Side-chain changes in a minibinder for streptococcal ATP synthase subunit delta

Our target is the delta subunit of ATP synthase from Streptococcus, or possibly one domain of it. The site is a largely helical surface with a short stretch of loop, where hydrophobic side chains lie among polar and acidic ones.

Here is the target: MDRKTQALVEQYADSLSQVALEKGLVSEIQEELSTYLTVFKETQLSAYLSSLALAREDKVSLVRNLEEFSSHYLKNFFEVILLNERERLIEPIFQAVSDKLVQATREFPVTVTTTVPLTQEQKERILKLSHQKFEINAQDIIEDFDDSIIGGFVLKANNKIIDTSIRSQLQQLKNNLK

And here is the starting design, a minibinder of 67 residues: SRLERLEQAFLRVFVVYLIRAITYFLKGGPGARRAARVLRRLRYFIAKFEAAKTLDEKERVIEEAAQ

The predicted pose of the binder on its target:
């Protein structure tokens, strides 16, 4: 792929990636893109969208069939691509978005709620635990202090939670006595 | 020419098959298996259309594929 085409692919991919991050839709867009990338692979749709033998209206029909199953943001993205006659680039664009979002998901910071500051050793253990449990490659910890948890910690990242707080354990015990 | 008209007609049938396969893939579940059957059928008719020696044979391939 030449430099001009690669730059264009990156421009489109940055745009959709930014929307996904800003709107909190990373997981949803990733799932949609995984499905579409499978469709491209199994149908060889990229080759047909690049073909000079297919009339413009047939290419538009193919893309709009894909669009029928997509979220609002992805529908708008498909329509921008069609307006600019760039449908031959959809597969590399979607692959680039998928790669960017996988990187972003893996590098989410971990929010840790405790009653006392973390030591450096505890921070390293938390990052390792987050990698294992949340399937992320966190580089940063955001410390949040909340005495109401009484003890333990709450880890949050990538829309997942591990809550080991004494507050939560007491609530579970209270619920079980009913 | 008649050949060009038949080629355009076959391309329209081809697009219909491709849209059908895409639709099945996007439905999920057993849809992937149905999509594979549609694509196998399309490959069969592509080969049959290319192998046909006369324009009457090519036209019959199109009619059969469109059923």
């Amino acid at each position: 792929m030449d430099r001009k085409t690669q730059a264009l692919v990156e421009q489109y991919a940055d745009s959709l990636s930014q929307v996904a991050l800003e709107k909190g839709l990373v997981s949803e867009i990733q799932e949609e893109l995984s499905t579409y990338l499978t469709v491209f692979k199994e149908t060889q749709l990229s080759a047909y969208l690049s073909s000079l033998a297919l009339a413009r209206e047939d290419k538009v029909s193919l893309v709009r069939n894909l669009e029928e199953f997509s979220s609002h943001y992805l529908k708008n993205f498909f329509e921008v691509i069609l307006l600019n006659e760039r449908e031959r680039l959809i597969e590399p664009i979607f692959q680039a978005v998928s790669d960017k979002l996988v990187q972003a998901t893996r590098e989410f910071p971990v929010t840790v709620t405790t009653t006392v500051p973390l030591t450096q050793e505890q921070k390293e253990r938390i990052l390792k635990l987050s990698h294992q449990k949340f399937e992320i490659n966190a580089q940063d910890i955001i410390e949040d202090f909340d005495d109401s948890i009484i003890g333990g910690f709450v880890l949050k990242a990538n829309n997942k939670i591990i809550d080991t707080s004494i507050r939560s354990q007491l609530q579970q015990l209270k619920n079980n006595l009913k | 020419s008649r050949l060009e008209r038949l080629e355009q007609a076959f391309l329209r049938v081809f697009v219909v098959y491709l849209i059908r396969a895409i639709t099945y893939f996007l439905k999920g579940g057993p849809g992937a298996r149905r999509a594979a059957r549609v694509l196998r059928r399309l490959r069969y008719f592509i080969a049959k259309f290319e192998a046909a020696k006369t324009l009457d044979e090519k036209e019959r391939v199109i009619e059969e594929a469109a059923q």

The binder meets the site mainly through its first helix, using Phe14, Val15, Leu18, Ile22, Thr23, Phe25 and Leu26, while its second helix contributes Leu39. Each trial edits the best binder so far, which we call the incumbent. Every structure here, and every gain, loss or tie in binding, is estimated by computation rather than measured.

1. We begin with Leu18Lys/Leu39Met. Leu18, in the first helix, rests against the target's Thr43, Tyr48 and Leu62, and Leu39 reaches the same Thr43 from the second. Against this target, the variant is predicted to be a far worse binder than the incumbent. No reliable binding pose emerges. Burying a lysine's charge could be the trouble, but this trial cannot separate the two edits.

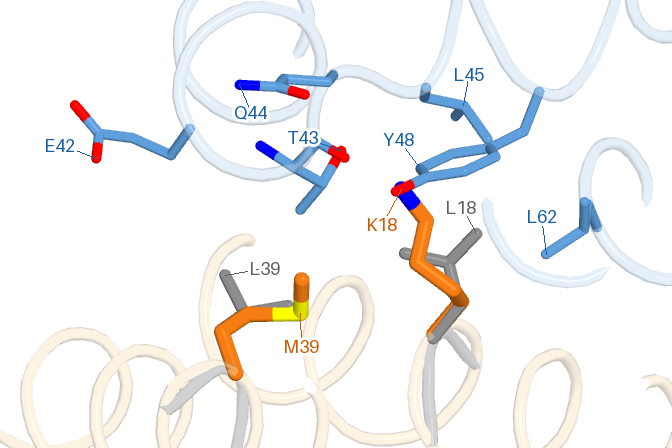
Leu18Lys/Leu39Met laid onto the incumbent's pose, with old side chains gray, new ones orange, and target Glu42, Thr43, Gln44, Leu45, Tyr48 and Leu62 blue. Each close-up shows one of several predicted models, with close polar atoms joined by dashes; only those that persist from model to model count as bonds in the text.

2. Leu18Gln puts a neutral amide in place of the leucine that touches target Thr43, Tyr48 and Leu62. The model suggests that this leaves affinity far lower than before. The binder cannot be placed with confidence. Presumably a polar group, even without a charge, gives up water here and gets too little in return.

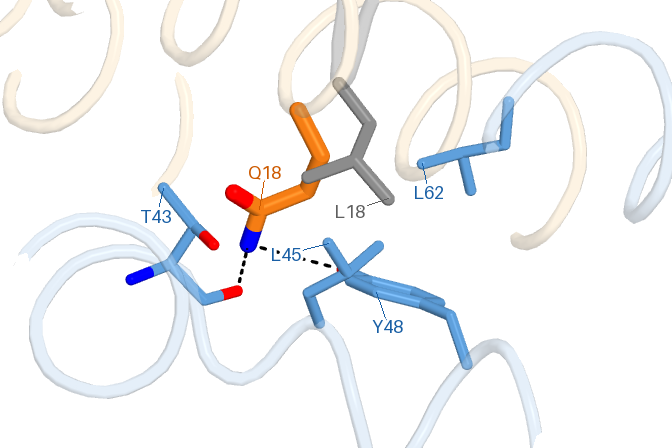
Leu18Gln beside target Thr43, Leu45, Tyr48 and Leu62.

3. Leu18Lys/Leu39Ala again replaces both leucines that meet target Thr43, this time shortening the second to a methyl group. Under these edits, predicted affinity moves sharply downward. There is no dependable pose to inspect. Both double variants contain Lys18, which makes it a suspect, though the edits at position 39 may carry their own cost.

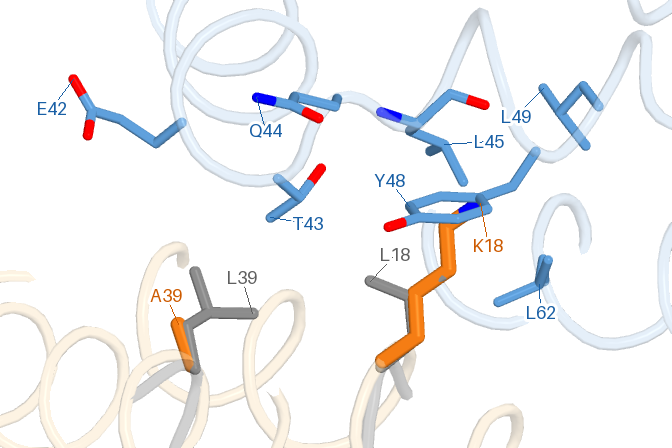
Leu18Lys/Leu39Ala laid onto the incumbent's pose, with target Glu42, Thr43, Gln44, Leu45, Tyr48, Leu49 and Leu62.

4. Now take Leu18Lys alone, changing the contact with target Thr43, Tyr48 and Leu62 while keeping the binder's Leu39. Relative to the incumbent, it probably binds far worse. Again the pose is unresolved. The lysine is thus sufficient for a large predicted loss, likely because this mostly nonpolar patch cannot compensate a buried charge.

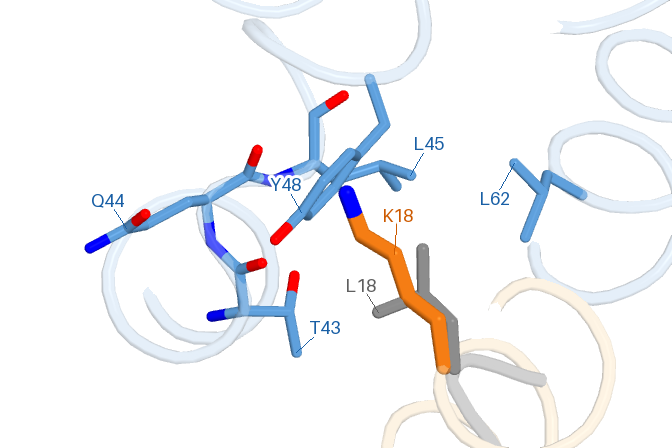
Leu18Lys laid onto the incumbent's pose, with target Thr43, Gln44, Leu45, Tyr48 and Leu62.

5. Ile19Asn changes a first-helix residue that only grazes target Ser61, Leu62 and Asn65. The expected effect on affinity: strongly beneficial. Asn19 hydrogen-bonds to target Ser61 and Asn65, lies against the latter, and also forms a backbone hydrogen bond with it. The binder's Thr23 and Lys27 now reach target Phe69. An amide can both donate and accept hydrogen bonds, which likely suits these polar neighbors. We carry Asn19 forward.

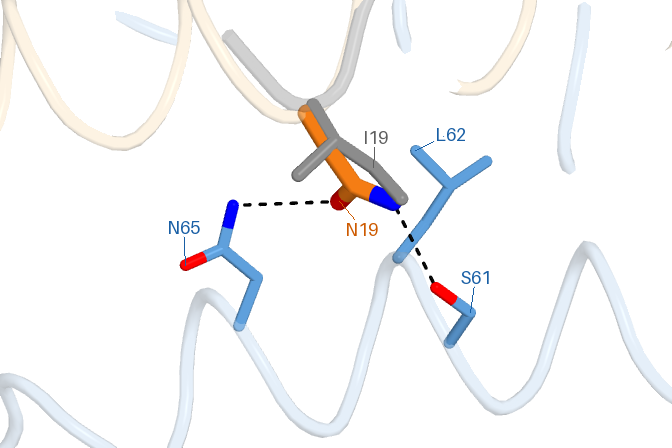
Ile19Asn beside target Ser61, Leu62 and Asn65.

6. On this new incumbent, Leu18Tyr brings an aromatic ring to where leucine meets target Thr43, Tyr48 and Leu62. The short version: likely much worse binding. No trustworthy arrangement of the complex appears. The long, rigid side chain may not fit, and its hydroxyl would need a partner.

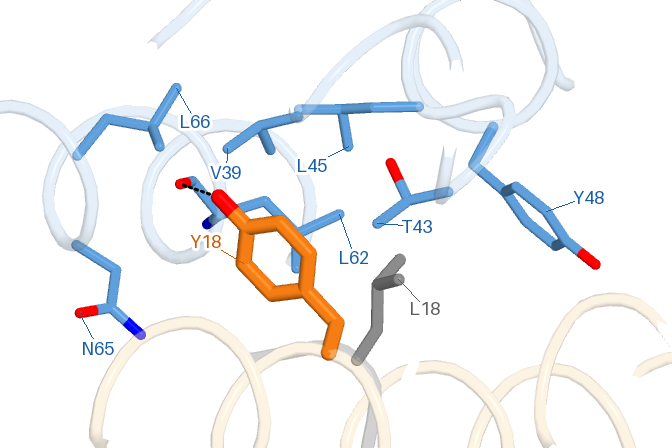
Leu18Tyr among target Val39, Thr43, Leu45, Tyr48, Leu62, Asn65 and Leu66.

7. Leu26Gln takes us toward the end of the first helix, where leucine nestles among target Tyr36, Val39, Leu66 and Phe69. This variant is predicted to be a much poorer binder of the target than the incumbent. Its placement is uncertain, but the chemistry suggests a reason: a cluster of aromatic and aliphatic side chains offers an amide little to replace the water it loses.

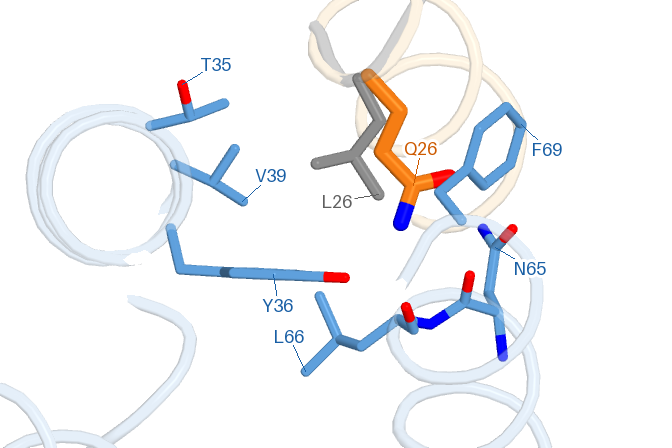
Leu26Gln laid onto the incumbent's pose, with target Thr35, Tyr36, Val39, Asn65, Leu66 and Phe69.

8. Phe14Trp enlarges the first-helix ring that leans on target Tyr48. The model suggests that affinity ends up lower than before. Trp14 still touches that tyrosine, while the binder's Val15 gains target Leu62 and its Leu18 loses target Thr43. The bigger ring finds no new partner and may nudge the helix, although these contacts do not clearly explain the decline.

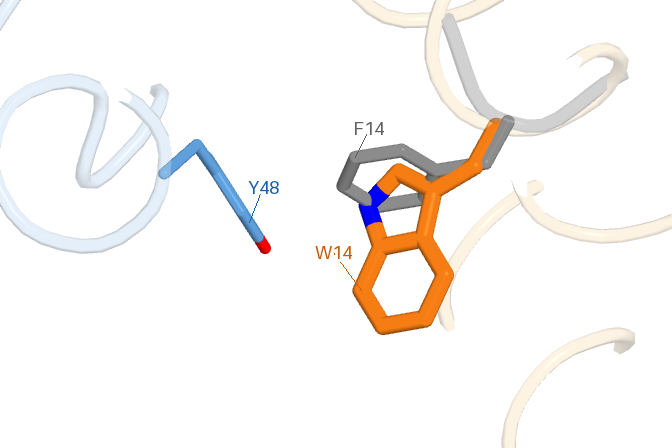
Phe14Trp beside target Tyr48.

9. Leu39His alters the second helix where it touches target Thr43. With this edit, computed affinity falls steeply. Yet His39 still touches that threonine, so the contacts alone do not account for the result. Perhaps a flat, polar ring fits this spot less well than leucine does.

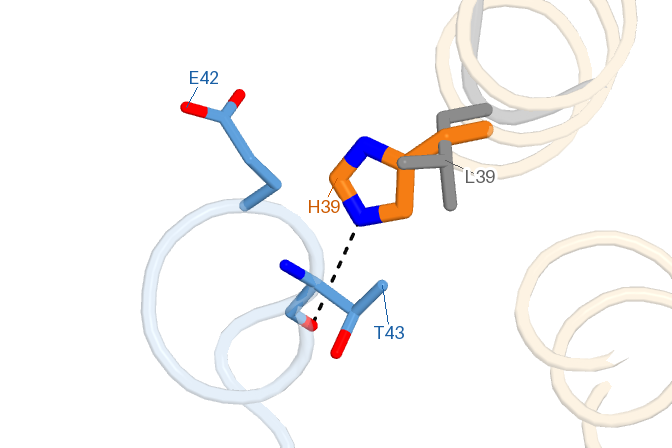
Leu39His beside target Glu42 and Thr43.

10. Leu18Met offers target Thr43, Tyr48 and Leu62 an unbranched side chain in place of the branched leucine. Compared with the incumbent, it probably binds about the same. Met18 keeps the same partners, plausibly because it is nonpolar, similar in volume and flexible enough to fill the same space. With no clear gain, the incumbent retains Leu18.

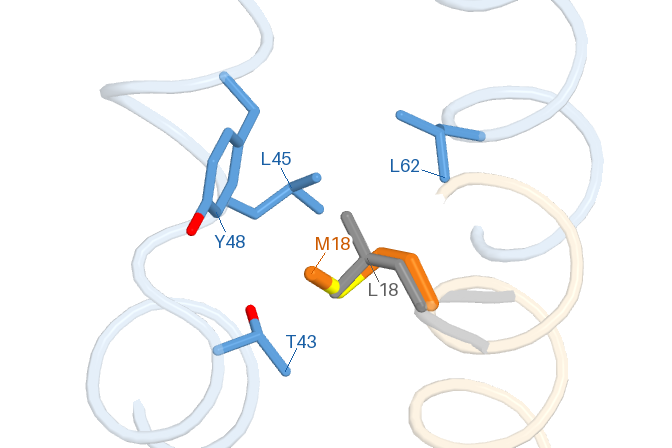
Leu18Met beside target Thr43, Leu45, Tyr48 and Leu62.

11. Leu18Phe sets a nonpolar ring where leucine contacts target Thr43, Tyr48 and Leu62. The predicted effect on affinity: severely detrimental. No convincing pose is found. Phenylalanine lacks tyrosine's hydroxyl and still fares badly, which suggests that size and shape matter here as well as hydrophobicity.

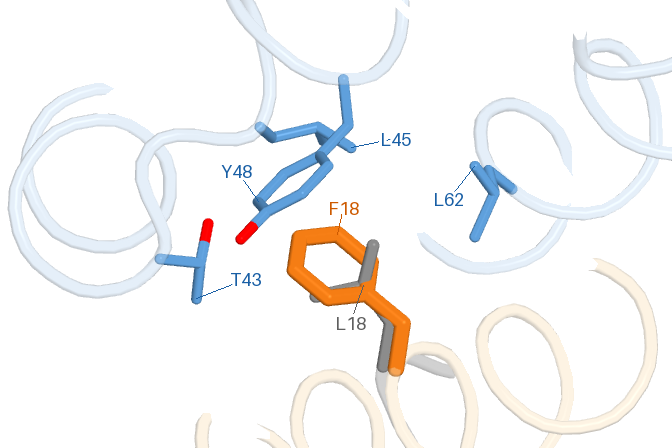
Leu18Phe beside target Thr43, Leu45, Tyr48 and Leu62.

12. Arg12Lys/Pro30Gly changes a residue in the first helix and another in the following loop, neither in steady contact with the target. In short: likely better binding. Lys12 forms salt bridges with target Glu57 and Asp58 and lies against the latter, while Gly30 makes no lasting contact. In addition, the binder's Leu39 now touches target Glu42, and its Arg43 hydrogen-bonds to that glutamate's backbone. Charge pairing is an attractive explanation, but a more flexible loop could also help the helices settle, so neither edit gets sole credit. Both go forward.

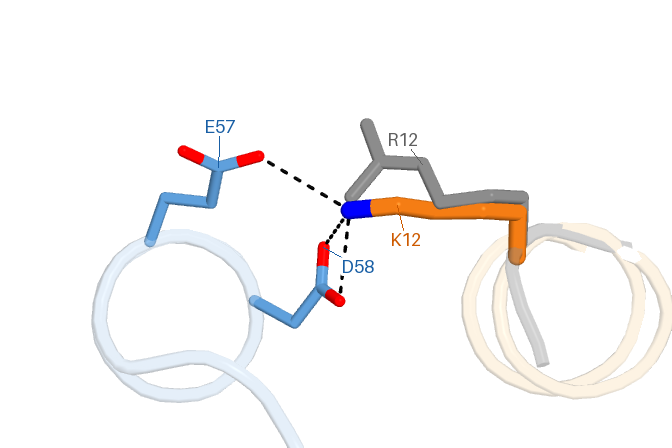
Arg12Lys beside target Glu57 and Asp58.

13. Val15Asp/Asn19Arg edits successive turns of the first helix. Val15 now sits against target Leu54, Asp58 and Leu62, while Asn19 hydrogen-bonds to target Ser61 and Asn65 and also touches that Leu62. For this target, the variant is expected to be a far weaker binder than the incumbent. It has no well-defined pose. Asp15 may repel target Asp58, and arginine may be too long to reproduce the asparagine's bonds, but we cannot apportion the loss.

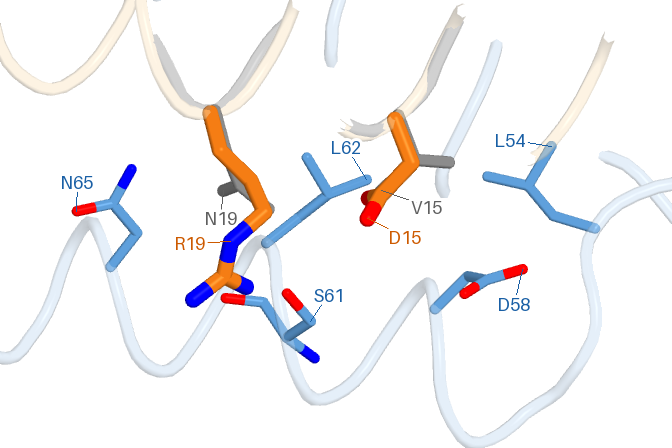
Val15Asp/Asn19Arg laid onto the incumbent's pose, with target Leu54, Asp58, Ser61, Leu62 and Asn65.

14. Asn19Ser/Lys27Phe shortens the residue bridging target Ser61 and Asn65 and replaces the first-helix lysine resting on target Phe69. The model puts affinity far lower than before. Ser19 keeps hydrogen bonds to target Asn65 but loses Ser61, and Phe27 still meets target Phe69. The binder's Val15, Thr23 and Leu26 lose touch with target Leu54, Phe69 and Val39, respectively. Serine may be too short to span both partners, though the new ring could also disturb the fit.

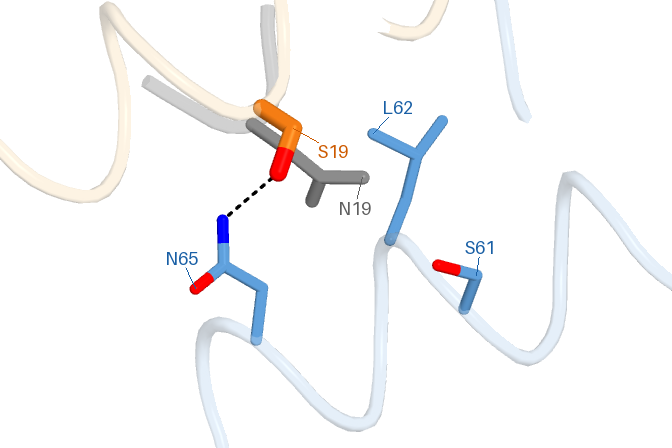
Asn19Ser beside target Ser61, Leu62 and Asn65.

15. Val15Lys places a long, positive side chain where valine meets target Leu54, Asp58 and Leu62. Under this edit, modelled affinity drops a long way. The binder has no reliable placement. Despite the nearby aspartate, this position seems to need a compact, nonpolar group against the two target leucines.

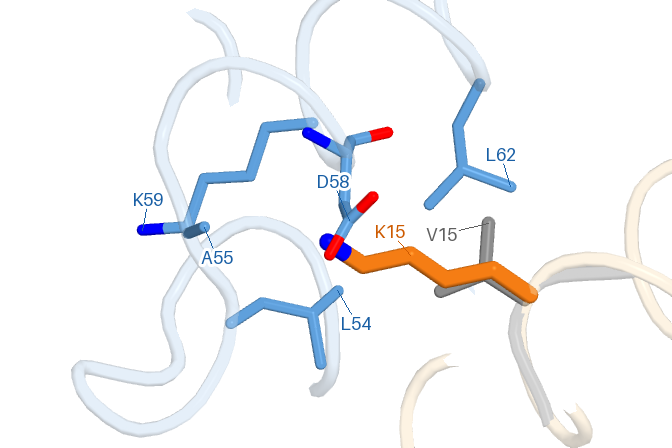
Val15Lys laid onto the incumbent's pose, with target Leu54, Ala55, Asp58, Lys59 and Leu62.

16. Leu18His swaps in a small aromatic ring for the leucine against target Thr43, Tyr48 and Leu62. Relative to the incumbent, it probably binds much more weakly. The pose is again uncertain. Histidine combines polarity with a rigid ring, and this patch appears to tolerate neither.

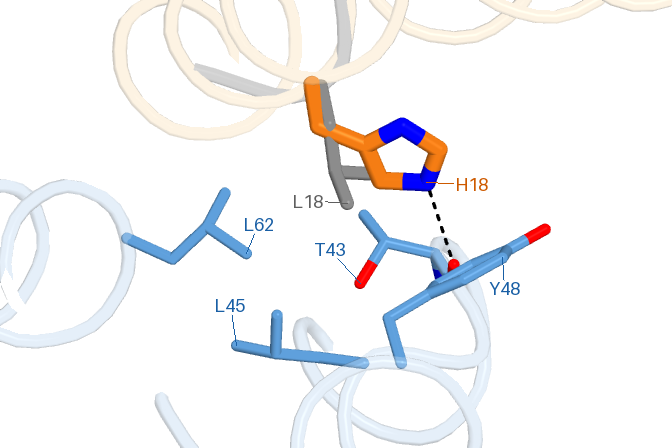
Leu18His beside target Thr43, Leu45, Tyr48 and Leu62.

17. Phe14Gln exchanges the ring lying on target Tyr48 for a flexible amide. The computed effect on affinity: beneficial. Gln14 stays against the tyrosine and adds a hydrogen bond to it. The binder's Gln8 gains a hydrogen bond to the backbone of target Ala53, and its Ile22 picks up target Leu66. Meanwhile, its Val15, Leu18 and Asn19 lose target Leu54, Thr43 and Leu62, respectively. Given the tryptophan result, a polar partner seems to suit this tyrosine better than added aromatic bulk. We keep Gln14.

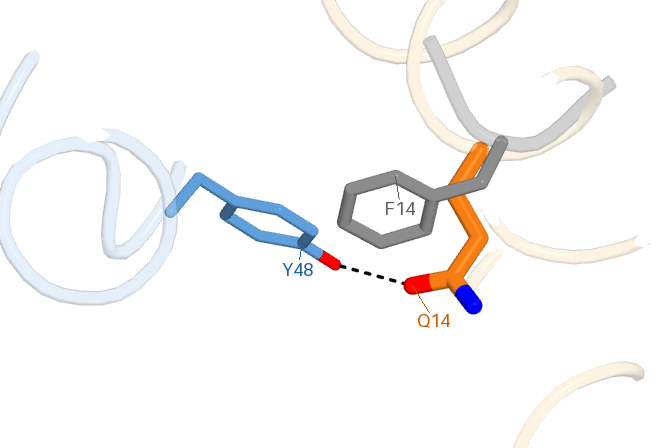
Phe14Gln beside target Tyr48.

The highest-ranked design in the series therefore carries Arg12Lys/Phe14Gln/Ile19Asn/Pro30Gly, and it is predicted to bind far better than the start, with a confidently modelled interface.

Its sequence is: SRLERLEQAFLKVQVVYLNRAITYFLKGGGGARRAARVLRRLRYFIAKFEAAKTLDEKERVIEEAAQ

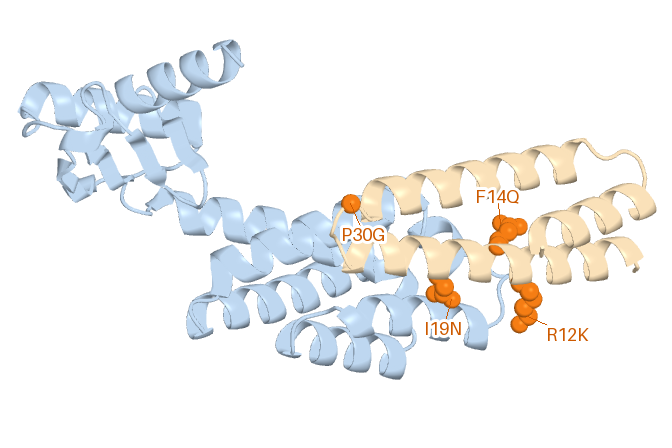
The whole final complex, with the target pale blue, the binder pale orange, and side chains that differ from the start as orange spheres.

So what does this target want? The predictions favor a helix with closely fitted nonpolar residues: valine at binder position 15 against target Asp58 and Leu62, leucine or methionine at 18 against target Tyr48 and Leu62, and leucine at 26 among target Tyr36, Leu66 and Phe69. On the second helix, they prefer leucine to histidine at 39, beside target Glu42 and Thr43.

Around that core, they favor amides that reach polar partners, with binder Asn19 bridging target Ser61 and Asn65, and binder Gln14 bonding to target Tyr48. They also favor lysine at binder position 12, facing target Glu57 and Asp58, along with glycine at 30, a pair tested only together. What they advise avoiding in the binder is charge at 15, polar groups or rings at 18, an amide at 26, and a larger ring at 14.